Side-chain changes in a nanobody against a bacterial HPr domain-containing protein

The site on this bacterial HPr domain-containing protein poses a mixed chemical problem. Nonpolar side chains from its helices lie next to loops rich in aspartate, with arginines nearby. A binder has to cover the hydrocarbon surface without stranding charged groups away from water or a partner. The binder here is a 112-residue nanobody (VHH). All structures and changes in binding described below are computed predictions, and none has been measured.

Target sequence: MQQVFVKFDDVDQVRNFVNVVNTVEANFELGSGRRIVDPKSILGVFALDLARPQRLVCDSDDSSMLEKISPFLVREKVG

Starting nanobody: EVQLVESGGGLVQAGGSLRLSCVASGITISNRLMAWYRQPPGNERDWVATITPYGTSYADSVKGRFTVSRDNAKNTLYLQMNSLEPEDTATYYCWDHKADIWGQGTLVTVSS

Predicted complex (target, then binder):
């Protein structure tokens, strides 16, 4: 199981992210707190609080997933 | 310079309705992801509703009562709020995703 944080700068990044996630054979959860969605659905992603970074959970340990989503990753909090 | 200016807030009795407006300048709002947020007194800012070219989305607490829309000719985003409850009391903000810009907010107070 892998866990990372993602954030999107615009609608095009959301579309690109959803397309990438759809190429991965794994189960995903995206969101935080009150709302968790399936990031393989673009309308699901738009139902999130996109002003904040979102926690992405993947049930696969395959490192290729991290490479595919690297453009969307946020830096972890320092300190 | 991009600006968003909210208006239409005020005091309303529970069960009442208000329509909020968000007039944009410096951008054309068509085909953009825009959203309404609210910040209840003493609490964090909460997402309320989003409009995109793909459709609209709503927080569970407002679904069926609130409607987000836009008028491209007036470059204005709207939030129609019906069946208002005291828990809807908050400062409401509009947000443009791409510019990452917020308006100054408009206060809505719902009395019981």
């Amino acid at each position: 199981m892998q866990q990372v944080f993602v954030k999107f700068d615009d609608v095009d990044q959301v579309r690109n992210f959803v397309n990438v996630v759809n190429t991965v054979e794994a189960n995903f959860e995206l969101g935080s707190g009150r709302r968790i969605v399936d990031p393989k659905s673009i309308l699901g992603v738009f139902a999130l609080d996109l002003a904040r970074p979102q926690r992405l959970v993947c049930d696969s340990d395959d490192s290729s997933m991290l490479e595919k989503i690297s453009p969307f990753l946020v830096r972890e909090k320092v300190g | 310079e991009v600006q968003l200016v909210e208006s239409g807030g005020g005091l309303v009795q529970a069960g009442g309705s208000l329509r909020l407006s968000c007039v944009a300048s410096g951008i054309t709002i068509s085909n953009r992801l825009m959203a309404w947020y609210r910040q209840p007194p003493g609490n964090e800012r909460d997402w309320v509703a989003t409009i995109t070219p793909y459709g609209t989305s709503y927080a569970d607490s407002v679904k069926g009562r609130f409607t987000v829309s836009r008028d491209n000719a007036k470059n204005t985003l709207y939030l129609q709020m019906n069946s208002l409850e005291p828990e809807d009391t908050a400062t409401y903000y509009c947000w443009d995703h791409k510019a990452d810009i917020w308006g100054q907010g408009t206060l809505v107070t719902v009395s019981s």

Residues are numbered sequentially along each chain, not by an antibody scheme. At the start, binder Leu33 in CDR1 and Thr52, Tyr54 and Ser57 in CDR2 face the helical patch of target Val11, Ile42, Phe46 and Ala47. In CDR3, His97 and Lys98 meet the target loop from Phe8 to Asp10, and Trp95 rests on target Leu50 and Ala51. Framework Tyr37, Trp47 and Trp102 line the target stretch from Ala47 to Ala51, while binder Glu44 and Asp60 form salt bridges with target Arg52 and Arg35, respectively.

Each variant carries one change to the nanobody and is compared with the reference, the best design up to that point.

Variant 1. Ser57→Phe, in CDR2, is favored by the calculation. The small serine reaches only target Ala47, whereas the phenyl ring keeps that contact and extends to target Leu43 and Phe46. All three are nonpolar helix residues, so the gain probably comes from covering more hydrophobic surface with a matching side chain. This variant becomes the reference, and Phe57 is carried forward.

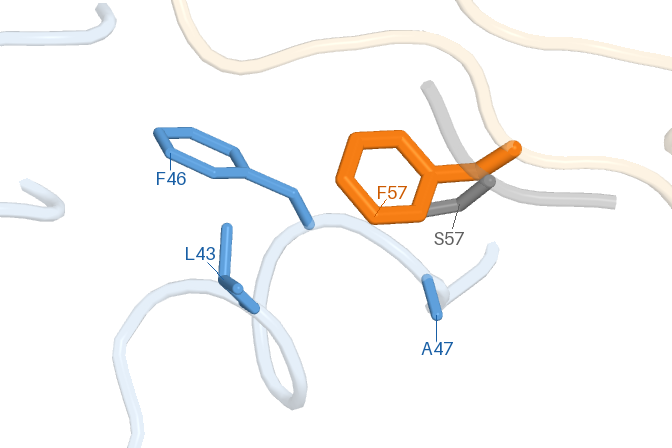
Ser57→Phe beside target Leu43, Phe46 and Ala47, with the old side chain in gray, the new one in orange and target residues in blue. The close-ups each come from a single predicted structure, whose polar contacts are dashed; the text follows the consensus of the predictions, so the two can differ.

Variant 2. The calculation strongly disfavors Thr52→Arg, also in CDR2. Threonine lies against target Phe46, but with arginine the nanobody has no reliable predicted placement, so no new contacts can be described. A long, charged side chain is plausibly hard to accommodate where a short one sits against an aromatic ring. Thr52 stays.

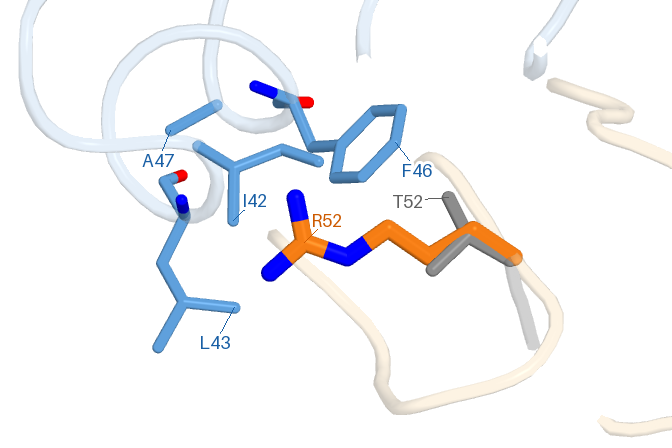
Thr52→Arg, laid onto the earlier design's pose, with target Ile42, Leu43, Phe46 and Ala47.

Variant 3. Leu33→Phe, in CDR1, is heavily disfavored. Leucine touches both Val11 and Phe46 of the target, and the phenylalanine variant yields no trustworthy arrangement of the two proteins. Since both side chains are hydrophobic, the likely difficulty is shape: a broad, rigid ring may not fit the space that leucine occupies.

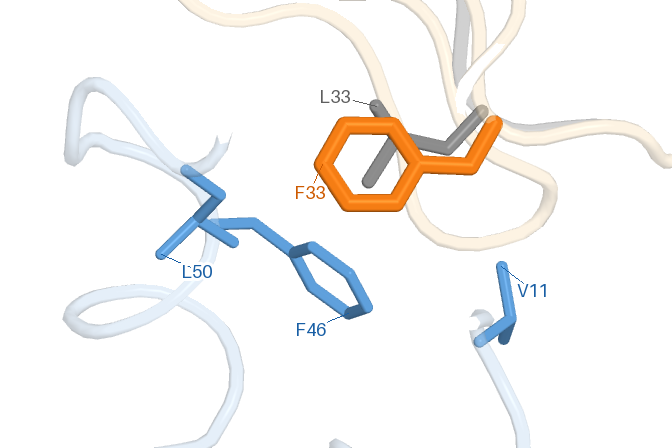
Leu33→Phe with target Val11, Phe46 and Leu50.

Variant 4. For Thr50→Ile, in CDR2, the calculation returns a strongly unfavorable result. The threonine only grazes target Phe46, and with isoleucine the position of the binder becomes uncertain. The change adds bulk and removes a hydroxyl group, either of which could disturb the surrounding nanobody residues. The one marginal contact does not explain so large an effect.

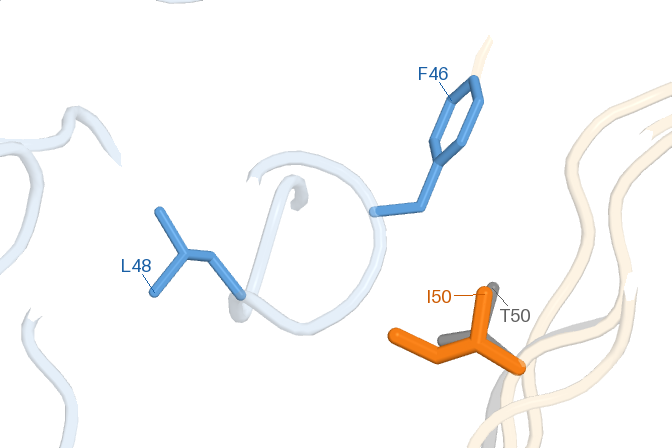
Thr50→Ile with target Phe46 and Leu48.

Variant 5. Asp100→Tyr, in CDR3, is disfavored by the calculation. The aspartate makes only glancing contact with target Lys7, while tyrosine lies against it, and other contacts shift. Binder Leu33 trades target Val11 for Asp10, binder His97 trades its packing on target Phe8 for Leu50, and binder Trp95 loses target Leu50. Binder Lys98 gains a salt bridge to target Asp10. The new contacts apparently fail to offset the lost nonpolar packing or the removal of a negative charge near a lysine.

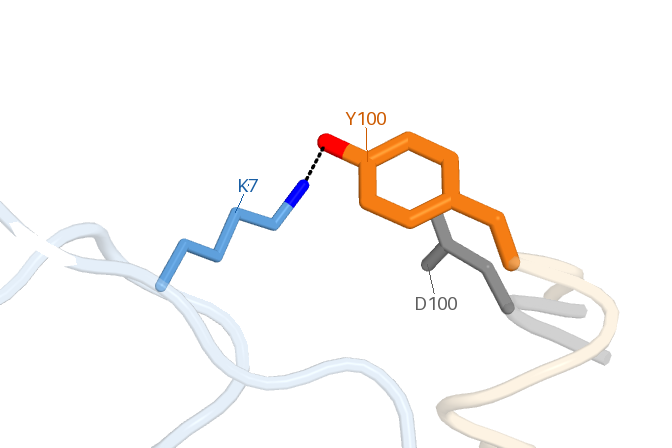
Asp100→Tyr with target Lys7.

Variant 6. Leu33→Pro is disfavored by a wide margin. In place of leucine's contacts with target Val11 and Phe46, there is no dependable model of the complex. Proline has a shorter reach, restricts the backbone and lacks an amide hydrogen, so it may compromise both the packing and the local conformation of CDR1.

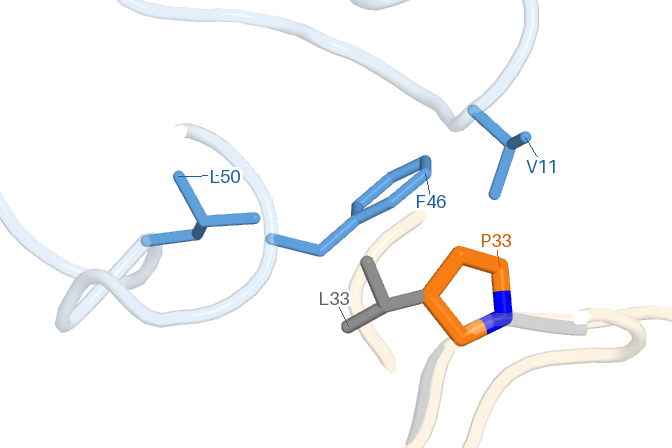
Leu33→Pro, superimposed on the earlier design's pose, with target Val11, Phe46 and Leu50.

Variant 7. The calculation disfavors Tyr54→Val, in CDR2. In the current reference, tyrosine spans target Ile42 and Phe46, while valine retains only Phe46. Binder Leu33 picks up a contact with target Leu50, but this does not compensate. Valine seems too short to cover this part of the helical patch, and Tyr54 is retained.

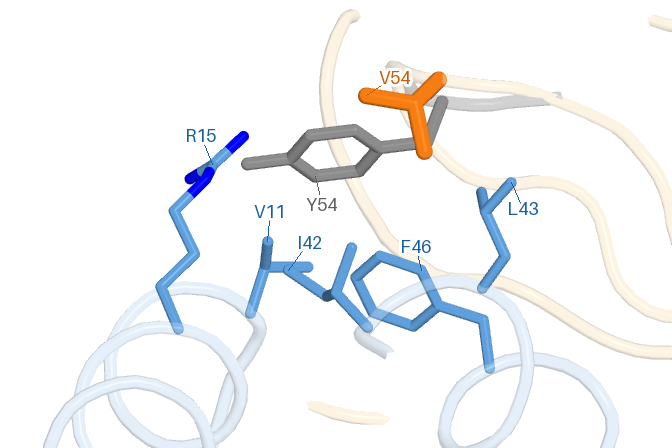
Tyr54→Val with target Val11, Arg15, Ile42, Leu43 and Phe46.

Variant 8. Asp100→Gly is disfavored. The aspartate's marginal touch on target Lys7 gives way to no persistent contact with the target. A larger and a smaller replacement have now both fared worse, and both remove the carboxylate. Aspartate may therefore contribute through attraction to the lysine or by supporting the shape of CDR3, though the contacts cannot distinguish these explanations.

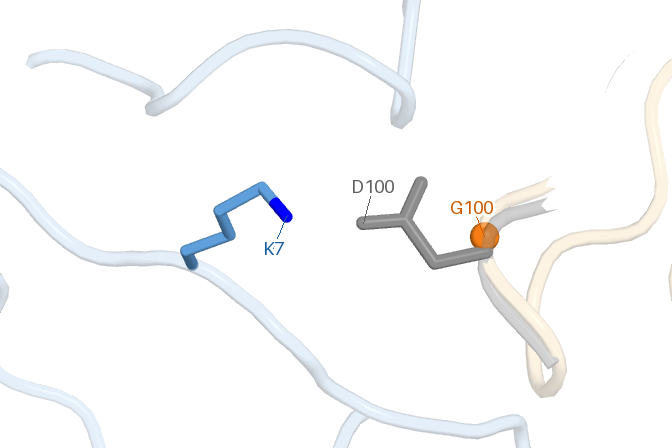
Asp100→Gly with target Lys7.

Variant 9. Leu33→Asn is strongly disfavored by the calculation. Asparagine still touches target Val11 but loses Phe46, and binder His97 gains a contact with target Leu50. Although asparagine branches at the same point as leucine, it ends in a polar amide. That group is presumably a poor match for two hydrocarbon side chains, which offer it no hydrogen bonds.

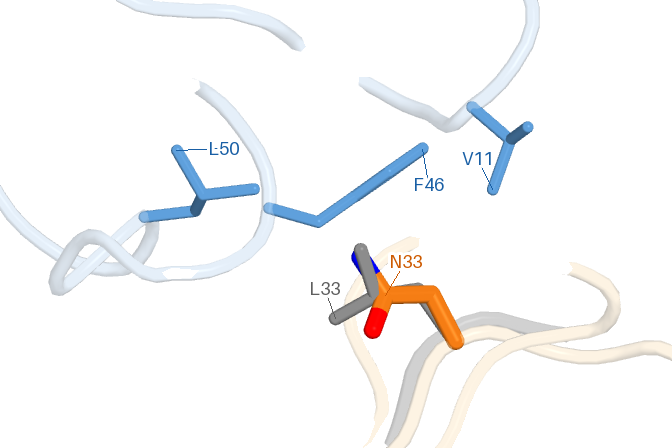
Leu33→Asn with target Val11, Phe46 and Leu50.

Variant 10. The calculation weighs heavily against His97→Tyr, in CDR3. Histidine hydrogen-bonds to the backbone of target Phe8 and sits against Phe8, Asp9 and Asp10. Tyrosine keeps all of these interactions and adds a hydrogen bond to the backbone of target Asp9. The contacts thus do not account for the result, and an extra modelled hydrogen bond need not mean a better design. His97 remains.

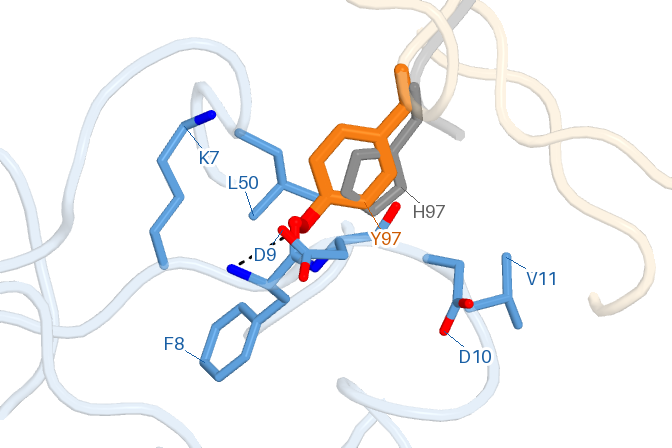
His97→Tyr with target Lys7, Phe8, Asp9, Asp10, Val11 and Leu50.

Variant 11. Leu33→Asp is sharply disfavored. Leucine bridges target Val11 and Phe46, whereas the aspartate variant cannot be placed on the target with confidence. Burying a carboxylate between nonpolar groups is generally costly, and the nearby target Asp10 could add electrostatic repulsion.

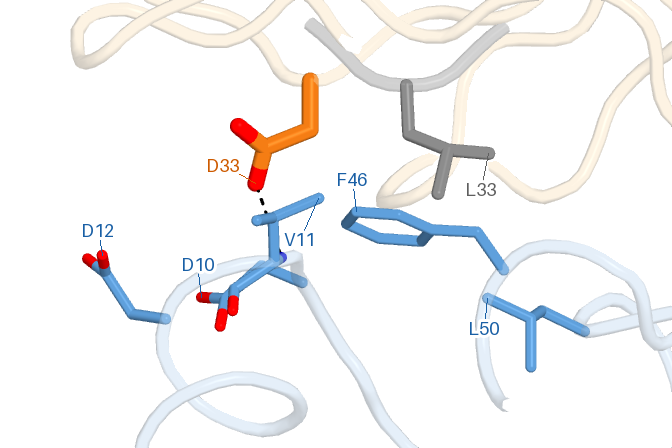
Leu33→Asp with target Asp10, Val11, Asp12, Phe46 and Leu50.

Variant 12. Leu33→Ile is strongly disfavored by the calculation. Isoleucine preserves the contacts with target Val11 and Phe46 and adds one with Leu50, so lost contacts are not the explanation. It has leucine's size and hydrophobicity but branches closer to the backbone, which may strain the local fit. Together with phenylalanine, proline, asparagine and aspartate, it suggests that this position needs leucine's particular shape as well as its nonpolar character.

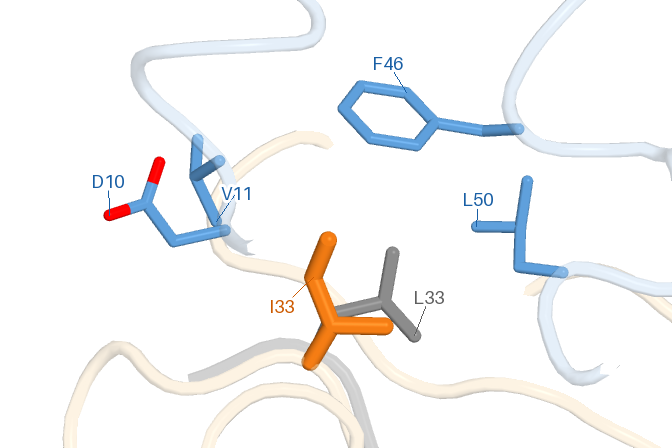
Leu33→Ile with target Asp10, Val11, Phe46 and Leu50.

Variant 13. Lys98→Glu, in CDR3, meets a large penalty in the calculation. Lysine lies against target Asp10, and after the charge reversal no convincing binding arrangement emerges. Glutamate would bring a negative charge up to target Asp9 and Asp10, so repulsion from this acidic loop is a reasonable inference. The reference keeps Lys98.

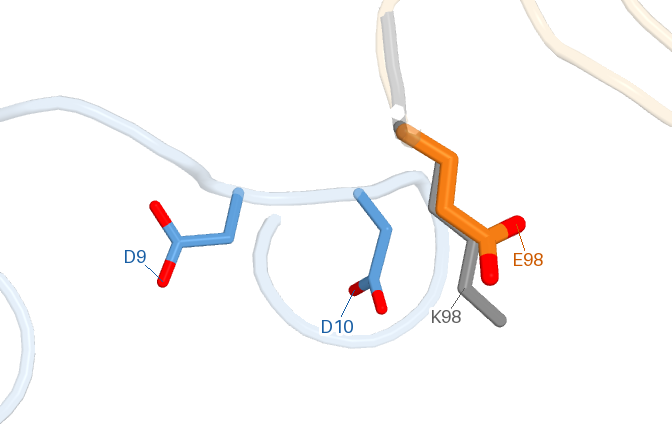
Lys98→Glu, laid onto the earlier design's pose, with target Asp9 and Asp10.

Variant 14. The calculation favors Thr52→Asn. Asparagine rests on target Phe46 just as threonine does, so its own contacts do not explain the gain. It remains short and uncharged, unlike arginine, and its flat amide may sit better against the ring or help organize CDR2. In the resulting model, binder Tyr54 also hydrogen-bonds to target Arg15. This variant, carrying Asn52 and Phe57, becomes the reference.

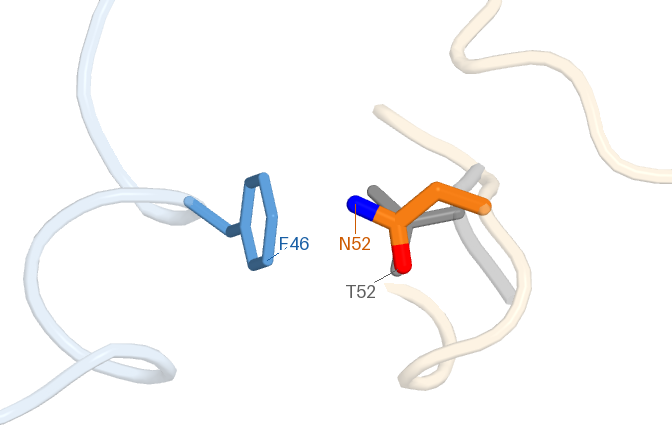
Thr52→Asn with target Phe46.

Variant 15. Phe57→Lys is heavily disfavored. The phenyl ring covers target Leu43, Phe46 and Ala47, while the lysine variant has no well-defined position on the target. Lysine offers a flexible chain and a charged tip to a nonpolar patch, with target Arg35 in the vicinity. Like the comparison with serine, this points to a preference for a broad hydrophobic side chain at position 57.

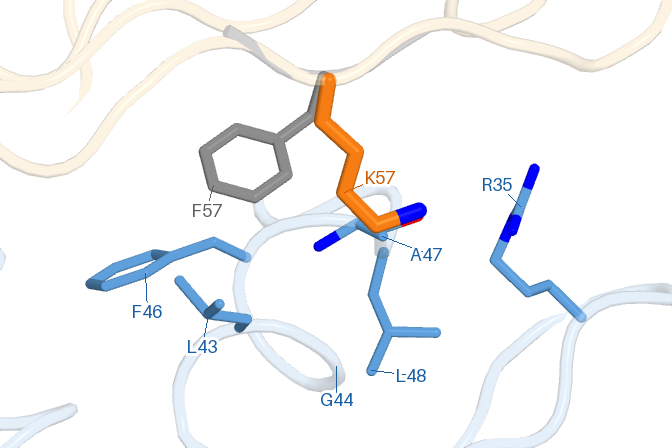
Phe57→Lys, superimposed on the earlier design's pose, with target Arg35, Leu43, Gly44, Phe46, Ala47 and Leu48.

Variant 16. The calculation strongly disfavors Tyr54→Arg. In this reference, tyrosine contacts target Val11, Ile42 and Phe46 and hydrogen-bonds to Arg15. With arginine, the predicted complex is too uncertain to interpret. The change removes the aromatic ring and would put a positive charge near target Arg15, and both effects could contribute.

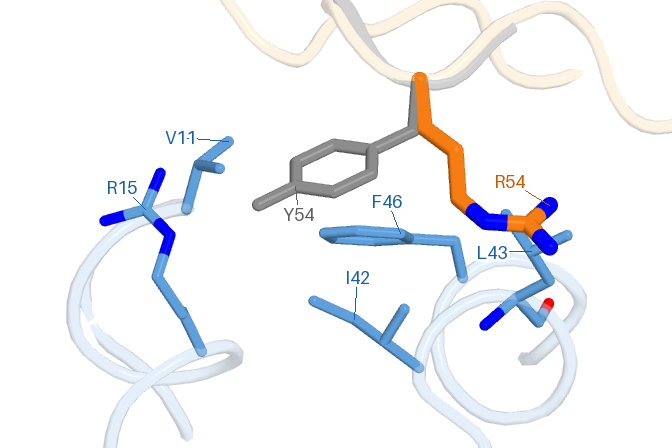
Tyr54→Arg, laid onto the earlier design's pose, with target Val11, Arg15, Ile42, Leu43 and Phe46.

Variant 17. Tyr54→Phe is disfavored by a large margin. Only the hydroxyl is removed, yet the tyrosine's packing on target Val11, Ile42 and Phe46 and its hydrogen bond to Arg15 give way to an unreliable model. The hydroxyl appears to matter, plausibly through that bond. Valine also lacks it and incurs a smaller penalty, but is compared with an earlier reference in which the bond is not seen.

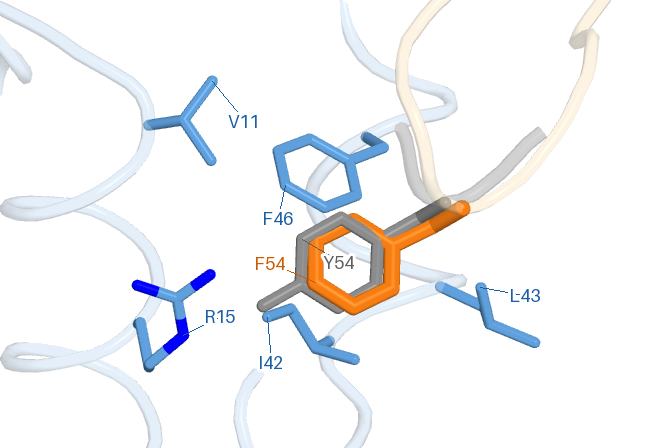
Tyr54→Phe with target Val11, Arg15, Ile42, Leu43 and Phe46.

Variant 18. Asn52→Gln is strongly disfavored by the calculation. Asparagine sits against target Phe46, and lengthening it by one methylene group leaves the binder without a credible placement. The amide chemistry is unchanged, so reach is the probable cause. Threonine and asparagine are both accommodated here while the longer glutamine and arginine are not, which suggests limited room.

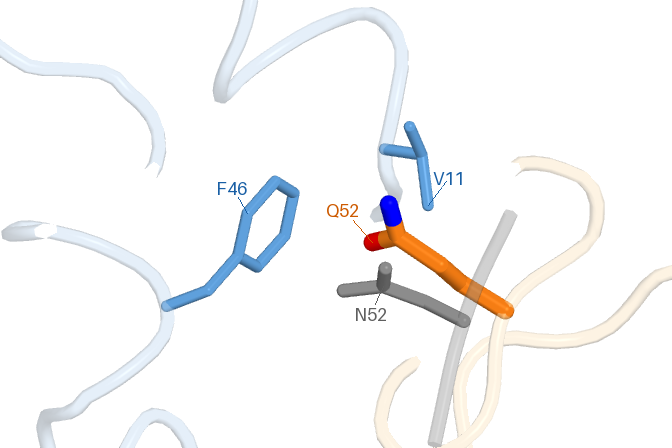
Asn52→Gln with target Val11 and Phe46.

The best design overall is variant 14, which combines Ser57→Phe and Thr52→Asn. The calculation strongly favors it over the starting nanobody, although its predicted interface is only moderately confident. Compared with the start, its model includes the wider packing at position 57, the hydrogen bond from binder Tyr54 to target Arg15 and a salt bridge from binder Lys98 to target Asp10. The salt bridge from binder Glu44 to target Arg52 no longer appears.

Final nanobody: EVQLVESGGGLVQAGGSLRLSCVASGITISNRLMAWYRQPPGNERDWVATINPYGTFYADSVKGRFTVSRDNAKNTLYLQMNSLEPEDTATYYCWDHKADIWGQGTLVTVSS

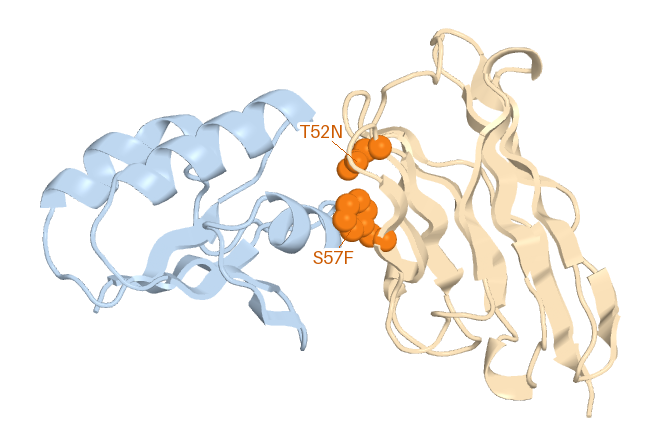
The whole final complex, with the target in pale blue, the binder in pale orange and the side chains that differ from the start as orange spheres.

For this target, the predictions favor close-fitting coverage of the helical patch around Phe46, which binder positions 33, 52, 54 and 57 all touch. They prefer leucine at 33 against target Val11 and Phe46, and a short, neutral residue at 52, with asparagine the best of those tried. At 54 they prefer tyrosine, with its ring on the patch and its hydroxyl available to target Arg15, and at 57 a phenyl ring across target Leu43, Phe46 and Ala47.

At the acidic target loop, the predictions favor binder His97 against the Phe8 backbone and a positive Lys98 beside Asp10. They also favor retaining binder Thr50 and Asp100, despite their marginal contacts. Binder Tyr37, Trp47, Trp95 and Trp102 cover the target stretch from Ala47 to Ala51, and binder Asp60 pairs with target Arg35, but these positions are not varied and their preferences remain untested.

The changes the predictions advise against are charged side chains on the nonpolar patch, a negative charge at binder position 98 and longer side chains at 52. Conservative replacements also call for caution, since Leu33→Ile, Tyr54→Phe and Asn52→Gln each carry a large predicted cost.